# Side-chain replacements in a nanobody against BadR

The target was the bacterial transcriptional activator BadR: MPQERRTEQGEAVTALILDVFRLNGRLLIEGDRLVSGLGLTSARWQILGAIAYADQPESVAAHARTMGVHRQGVQRIVNEMHKEGIIGFEPNPHHKRAHLVVLTQKGKTLYEAAILRQNPWVNELSTGLSLDDLMTAQKVIDLLRTRLEEASTQESES

The starting binder was a nanobody of 118 residues: QLQLVESGGGLVQAGGSLRLSCTASGSAAIMGWFRQGPGKEREFVASIITRDGSTYYADSVKGRFTISRDNAKNTLYLQMNSLKSEDTAVYYCAAGYGGFFGVGFNHWGKGTRVTVSS

Here is the predicted structure of the unmutated complex.
Amino acid sequence: MPQERRTEQGEAVTALILDVFRLNGRLLIEGDRLVSGLGLTSARWQILGAIAYADQPESVAAHARTMGVHRQGVQRIVNEMHKEGIIGFEPNPHHKRAHLVVLTQKGKTLYEAAILRQNPWVNELSTGLSLDDLMTAQKVIDLLRTRLEEASTQESES
Amino acid sequence: QLQLVESGGGLVQAGGSLRLSCTASGSAAIMGWFRQGPGKEREFVASIITRDGSTYYADSVKGRFTISRDNAKNTLYLQMNSLKSEDTAVYYCAAGYGGFFGVGFNHWGKGTRVTVSS
Repeated sequence: MPQERRTEQGEAVTALILDVFRLNGRLLIEGDRLVSGLGLTSARWQILGAIAYADQPESVAAHARTMGVHRQGVQRIVNEMHKEGIIGFEPNPHHKRAHLVVLTQKGKTLYEAAILRQNPWVNELSTGLSLDDLMTAQKVIDLLRTRLEEASTQESES
Repeated sequence: QLQLVESGGGLVQAGGSLRLSCTASGSAAIMGWFRQGPGKEREFVASIITRDGSTYYADSVKGRFTISRDNAKNTLYLQMNSLKSEDTAVYYCAAGYGGFFGVGFNHWGKGTRVTVSS
């Protein structure tokens, strides 16, 4: 059977996806730099953000699913931050064994400090970029993410 | 998709008050108001974080505008007092989520027009 060639849209999406991977890697490096003086890393910052803006307290497993990463990696980092007084645990009324994670006051303060460092950096990064271009890029990325989530849901239903 | 519907805009004399409302079809980690005046870029006005109710205001509206949220009605409000002609704008309700690198507003209403006459 002859192998199907990519369409023009398929080539453009492929190039975009490759750039998304490269951008993500660079953003993690910059995040480490931005928060290094706070005792944080990009990984710790991601977890703090997931906890800070969840609609309700969630378990480590729930946060790992939202972040698209393995639970054990998140658990290790959460445990480290708990020992440092950044994260607290609360009983889960729906699960005796899966505690809910919350930010302590120290955790809230650190997350806000990280945002204050990020604000001028993101403003500089955005210099000269068209708002229309940024909104279009966000729309396309959101559409691609949604399609992948729908495909994953269909594959898990057997 | 999260839908945001603004209401409450209108014509008001300088020094007057208006209350804007925004009904959301679902929950969001952060909600806020932006505005775009004639010939100006869209600018931040105020925001509120759903989980803890923290509020943030642009300097130009501090002390005059109050953002609030009714969780039971899933409705965001902006009380605008002591209105000035420079407050004339289309006001947009916005919602989003937070995470790595802070918060981003990725859902927008169509806007409601506020005109402040002198």

The site on BadR was largely helical, with nonpolar and aromatic residues such as Leu27, Trp45, Tyr53 and Tyr111 among polar ones such as Gln46, Glu112 and Gln118. It also took in a loop from Ala54 to Pro57.

All structures and binding outcomes described here were computed rather than measured. Each mutant was made from the best design so far, called the reference, and compared with it. Residues are numbered sequentially along each chain, not by an antibody scheme.

## 1. Alanine in place of Gly102

The starting nanobody could not be placed reliably on BadR, so the contacts of its Gly102 were unknown. With alanine there, it was predicted to bind more weakly than the reference. The mutant's position was also uncertain, leaving the cost of the added methyl group unexplained.

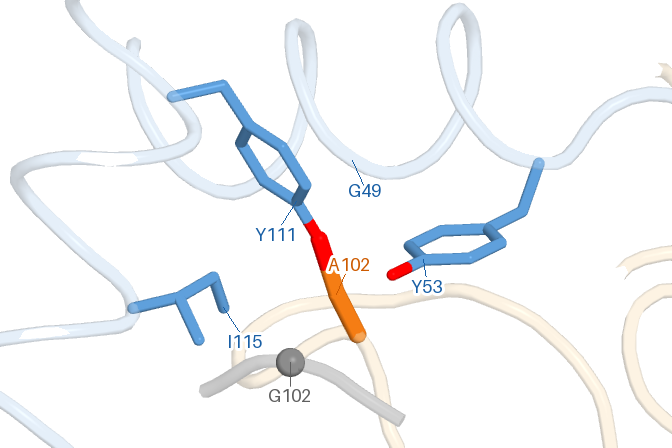
Alanine (orange) in place of binder Gly102 (gray), with target Gly49, Tyr53, Tyr111 and Ile115 in blue. Only one of the repeated predictions is pictured each time, with dashes for its possible hydrogen bonds; the description keeps to bonds found in a majority of the models.

## 2. Tyrosine in place of Phe100

Binder Phe100 likewise had no assignable partners. By the model's reckoning, the tyrosine mutant was about as good a binder as the reference. The extra hydroxyl did not settle the binding geometry, and phenylalanine stayed.

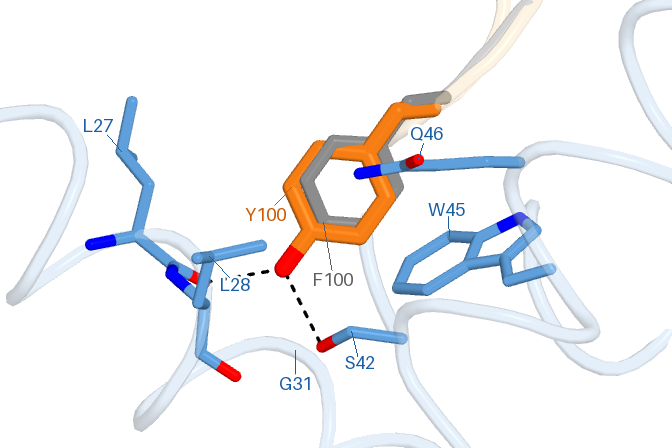
Tyrosine in place of binder Phe100, with target Leu27, Ser42 and Trp45.

## 3. Lysine in place of Tyr56 and tyrosine in place of Phe105

Neither original binder residue had known contacts. Carrying both replacements, the nanobody formed a stronger predicted interaction than the reference did, and it became the new reference.

The complex now had a defined geometry, in which binder Lys56 formed a salt bridge with target Glu112, while binder Tyr105 made no persistent contact. The charge pair was the likelier cause, but neither replacement was tested alone.

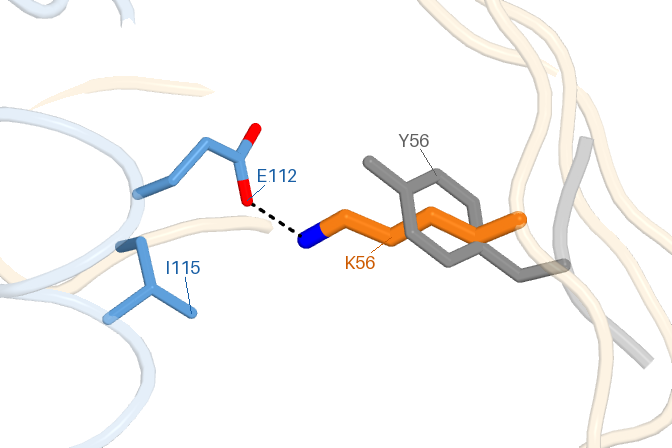
Lysine in place of binder Tyr56, with target Glu112 and Ile115.

## 4. Threonine in place of Lys56 and aspartate in place of Gly99

Binder Lys56 paired with target Glu112, and the backbone of binder Gly99 hydrogen-bonded to target Tyr111. The double mutant was predicted to bind far more weakly than the reference. It could no longer be positioned with confidence. Loss of the salt bridge, crowding by a new carboxylate, or both may have been responsible.

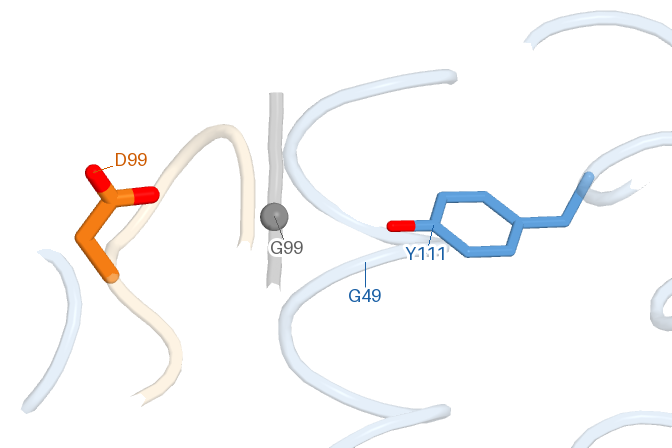
Aspartate in place of binder Gly99, superimposed on the earlier design's pose, with target Gly49 and Tyr111.

## 5. Threonine in place of Phe100

Binder Phe100 lay against target Leu27, Leu28, Gly31, Ser42, Trp45 and Gln46. The model rated the threonine mutant about level with the reference, which was retained. Threonine reached only target Trp45 and Gln46, and binder Phe101 lost target Leu27. The aromatic ring's broad coverage was apparently dispensable.

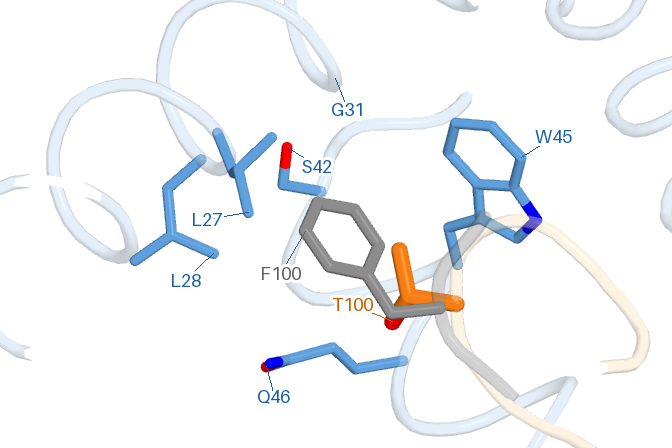
Threonine in place of binder Phe100, with target Leu27, Trp45 and Gln46.

## 6. Leucine in place of Phe101

Binder Phe101 touched target Leu27, Gly31, Leu34, Trp45, Gln118 and Trp121, and its backbone hydrogen-bonded to that glutamine. With leucine, the computed interaction roughly matched that of the reference. Leucine gave up target Gly31 and Leu34 but kept the rest, including the hydrogen bond, suggesting that a smaller hydrophobic group sufficed in this background. Phenylalanine stayed.

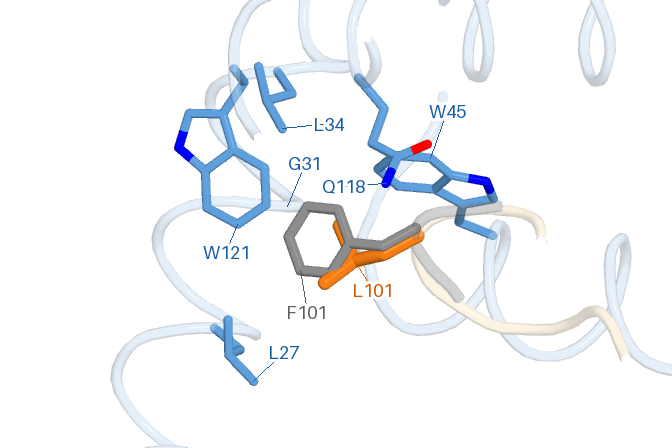
Leucine in place of binder Phe101, with target Leu27, Trp45, Gln118 and Trp121.

## 7. Leucine in place of Arg51

Binder Arg51 rested against the target loop at Ala54, Asp55 and Gln56. The nanobody with leucine was predicted to bind far more strongly than the reference, and the replacement was carried forward.

Leucine met target Ala52, Gln56 and Pro57. Arginine had formed no salt bridge despite the nearby aspartate, so a compact nonpolar side chain probably suited the alanine and proline surfaces better, without the cost of stripping water from a charge.

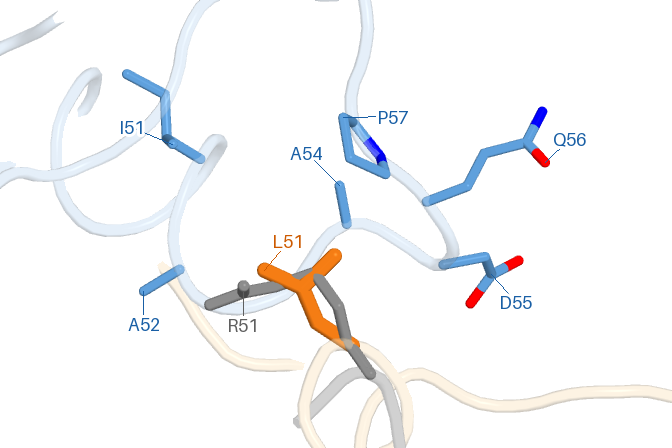
Leucine in place of binder Arg51, with target Ala52, Asp55, Gln56 and Pro57.

## 8. Arginine in place of Leu51 and leucine in place of Val103

Binder Leu51 contacted target Ala52, Gln56 and Pro57, while binder Val103 touched target Tyr53. By the model's reckoning, this mutant was a weaker binder than the reference.

Arginine hydrogen-bonded to the backbone of target Ile51 and touched target Asp55 and Pro57. Binder Leu103 still reached target Tyr53, but binder Ile30 no longer did, and binder Lys56 lost its salt bridge. Given mutant 7, arginine probably contributed to the decline despite its hydrogen bond.

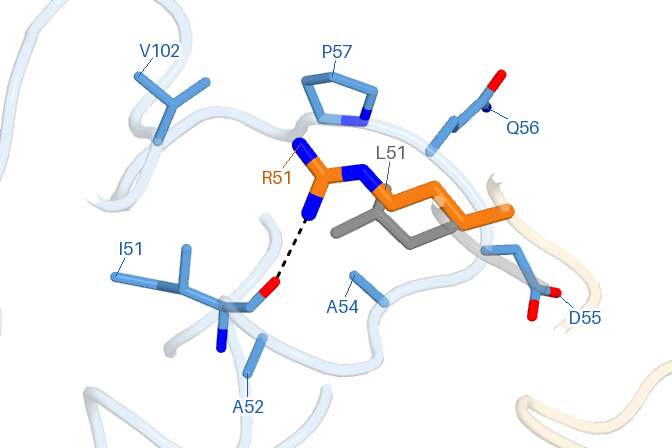
Arginine in place of binder Leu51, with target Ile51, Asp55 and Pro57.

## 9. Tyrosine in place of Phe100 and leucine in place of Val103

Binder Phe100 covered the patch around target Trp45, and binder Val103 adjoined target Tyr53. Carrying both replacements, the nanobody formed a weaker modelled interaction than the reference did.

Tyrosine kept much of the packing and added hydrogen bonds to target Ser42 and the backbone of target Leu27. As in mutant 8, binder Leu103 touched target Tyr53 while binder Ile30 lost it. The longer leucine may have disturbed that cluster, although it was never tested alone.

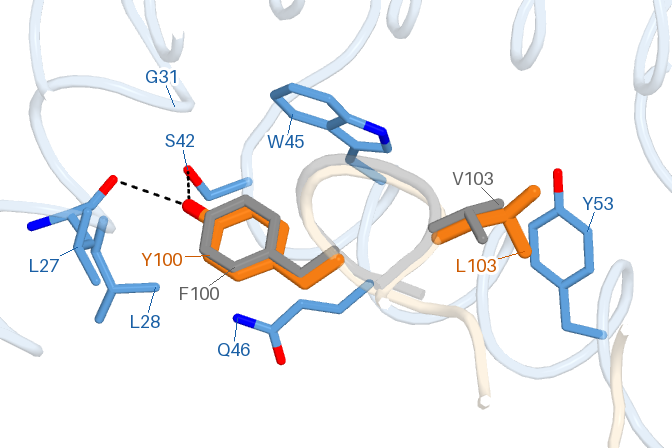
Tyrosine in place of binder Phe100 and leucine in place of binder Val103, with target Leu27, Ser42, Trp45 and Tyr53.

## 10. Phenylalanine in place of Gly98

Binder Gly98 only grazed target Gly49, Tyr53 and Tyr111. The nanobody with phenylalanine was predicted to bind far more weakly than the reference. No reliable arrangement of the complex emerged. There may have been no room for a ring, or the binder loop may have needed glycine's backbone freedom.

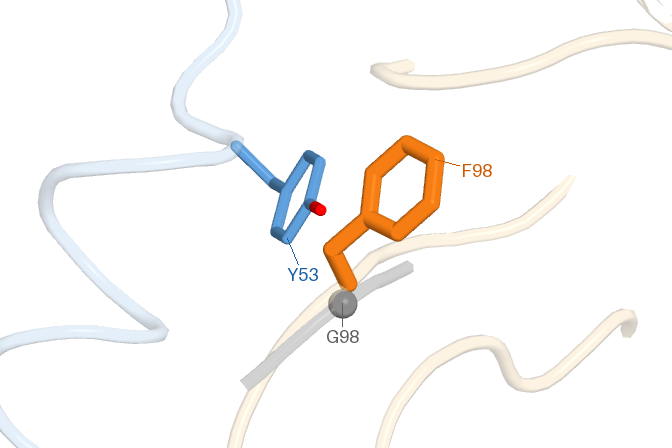
Phenylalanine in place of binder Gly98, with target Tyr53.

## 11. Aspartate in place of Gly102

Binder Gly102 now lay in light contact with target Trp45, Tyr111 and Ile115. The model judged the aspartate mutant a far weaker binder than the reference.

Aspartate met target Ile115 and Gln118, and binder Phe101 gained contacts with target Ser42, Trp45 and Gln46. However, binder Ile30, Gly99 and Phe100 lost their links to target Tyr53, Tyr111 and Leu27, respectively. Since alanine had also been unfavorable, any side chain here might distort the loop, with charge perhaps adding to the penalty.

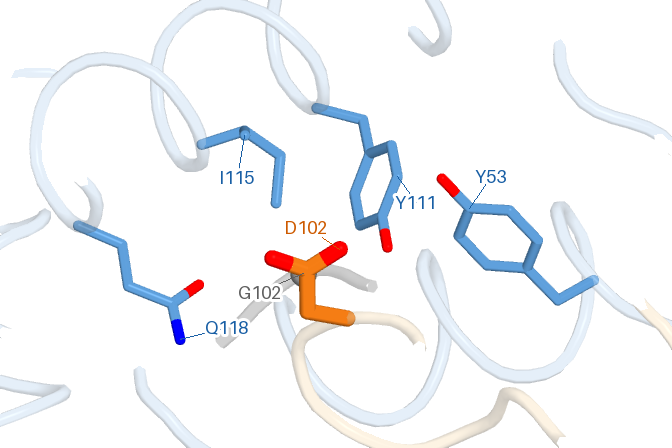
Aspartate in place of binder Gly102, with target Tyr111, Ile115 and Gln118.

## 12. Methionine in place of Phe100

Binder Phe100 still spanned target Leu27, Leu28, Gly31, Ser42, Trp45 and Gln46. With methionine, the computed interaction was stronger than that of the reference, and this mutant took its place.

Methionine kept target Leu28, Ser42, Trp45 and Gln46, while binder Phe101 lost target Leu34. A flexible nonpolar chain may have fitted more comfortably than a rigid ring, but the contacts alone did not explain the gain.

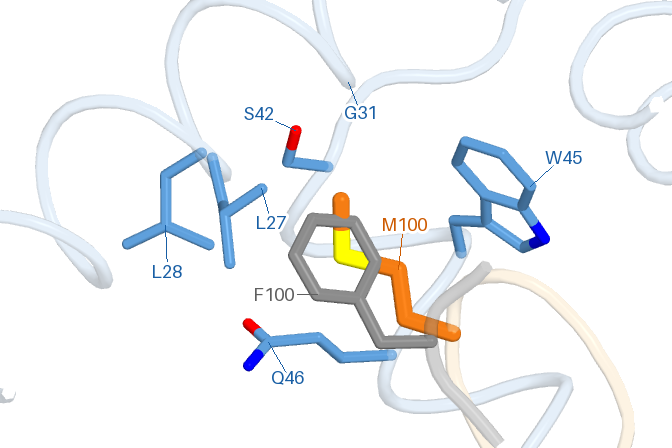
Methionine in place of binder Phe100, with target Leu28, Ser42, Trp45 and Gln46.

## 13. Glycine in place of Ile49

Binder Ile49 leaned against target Tyr53. The nanobody with glycine was predicted to bind far more weakly than the reference.

Glycine made no lasting contact, binder Ala29 lost target Tyr53, and binder Leu51 lost target Ala52 and Ala54. A new backbone hydrogen bond from binder Met100 to target Trp45 did not compensate. Isoleucine probably both covered the tyrosine and supported its own neighbors.

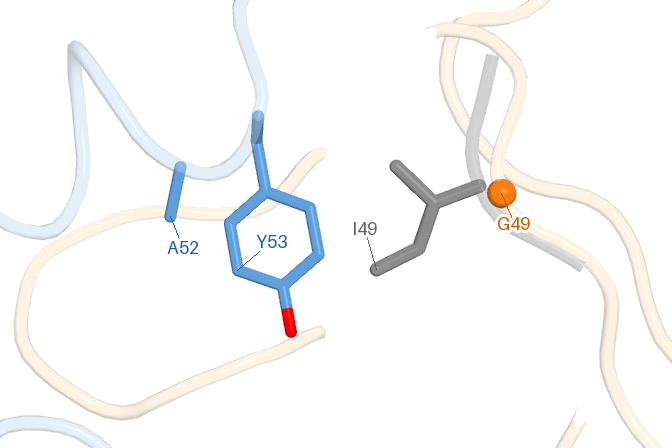
Glycine in place of binder Ile49, with target Ala52 and Tyr53.

## 14. Methionine in place of Ile49

Binder Ile49 presented a branched side chain to target Tyr53. By the model's reckoning, the methionine mutant was a far weaker binder than the reference. Methionine still touched the tyrosine, but binder Leu51 again lost target Ala52. This small change hardly accounted for so large an effect, though both replacements here suggested that isoleucine's shape mattered.

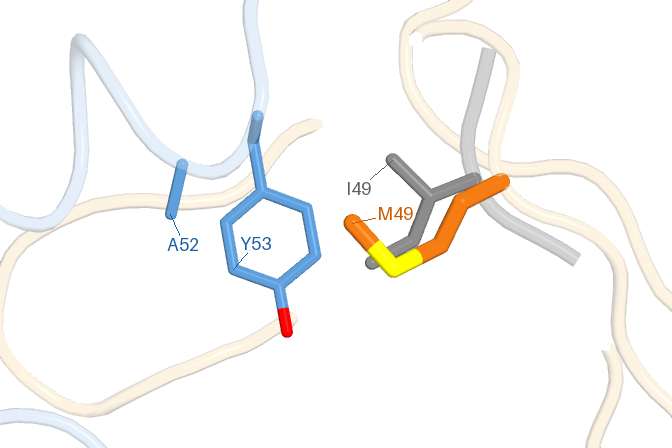
Methionine in place of binder Ile49, with target Ala52 and Tyr53.

## 15. Asparagine in place of Met100

Binder Met100 contacted target Leu28, Ser42, Trp45 and Gln46. Carrying asparagine, the nanobody formed a weaker predicted interaction than the reference did. Like threonine, asparagine reached only target Trp45 and Gln46. Short polar groups apparently missed the benefit of methionine's flexible reach, even though threonine had equalled phenylalanine.

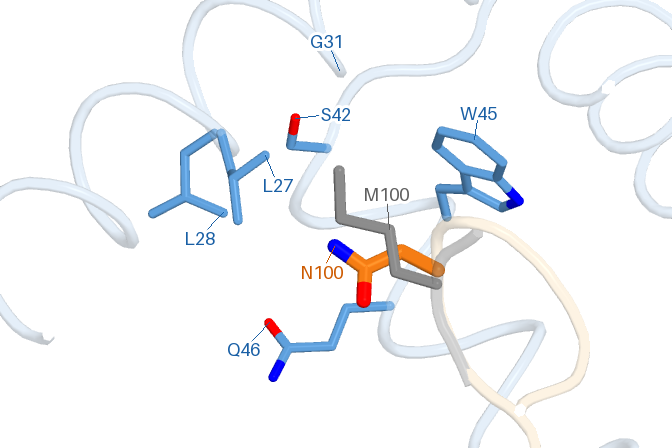
Asparagine in place of binder Met100, with target Leu28, Trp45 and Gln46.

## 16. Leucine in place of Phe101, beside Met100

Binder Phe101 now touched target Leu27, Trp45, Gln118 and Trp121. The nanobody with leucine was predicted to bind more weakly than the reference.

Leucine lost target Leu27, and binder Leu51 lost target Ala54, although the backbones of binder Met100 and Leu101 gained hydrogen bonds to target Trp45 and Gln118, respectively. In mutant 6 the same replacement had preserved contact with target Leu27. The ring may have mattered more once binder position 100 no longer covered that residue.

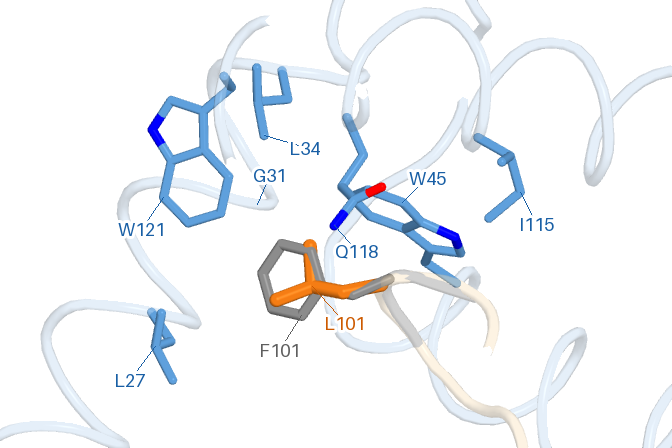
Leucine in place of binder Phe101, with target Leu27, Trp45, Gln118 and Trp121.

## The final design and its interface

Mutant 12 was the best overall: QLQLVESGGGLVQAGGSLRLSCTASGSAAIMGWFRQGPGKEREFVASIITLDGSTKYADSVKGRFTISRDNAKNTLYLQMNSLKSEDTAVYYCAAGYGGMFGVGYNHWGKGTRVTVSS

It carried leucine in place of Arg51, lysine in place of Tyr56, methionine in place of Phe100 and tyrosine in place of Phe105. Its interface was modelled with confidence, and its predicted binding far exceeded that of the start.

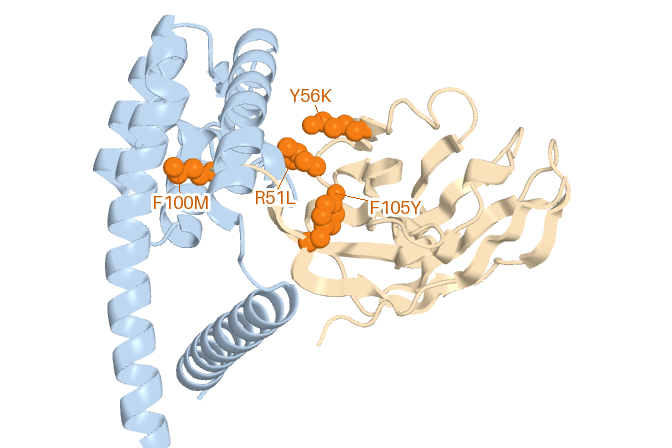
The final complex, with BadR in pale blue, the nanobody in pale orange and the side chains that differ from the start as orange spheres.

The predictions favored well-fitted nonpolar side chains on the binder: leucine at 51 against the target loop, flexible methionine at 100 beside target Leu28 and Trp45, and phenylalanine at 101 against target Leu27, Trp45 and Trp121. Around target Tyr53 they favored branched isoleucine at 49, accompanied by binder Ala29, Ile30 and Val103. Polar links ran from binder Lys56 to target Glu112 and from the binder Gly99 backbone to target Tyr111, though neither contribution was isolated.

The predictions disfavored the side chains tried at binder Gly98 and Gly102, arginine at 51, asparagine at 100, and glycine or methionine at 49. Threonine at 56, aspartate at 99 and leucine at 103 were suspect only from paired replacements. Additional contacts or hydrogen bonds did not reliably improve predicted binding, particularly when neighboring packing was lost.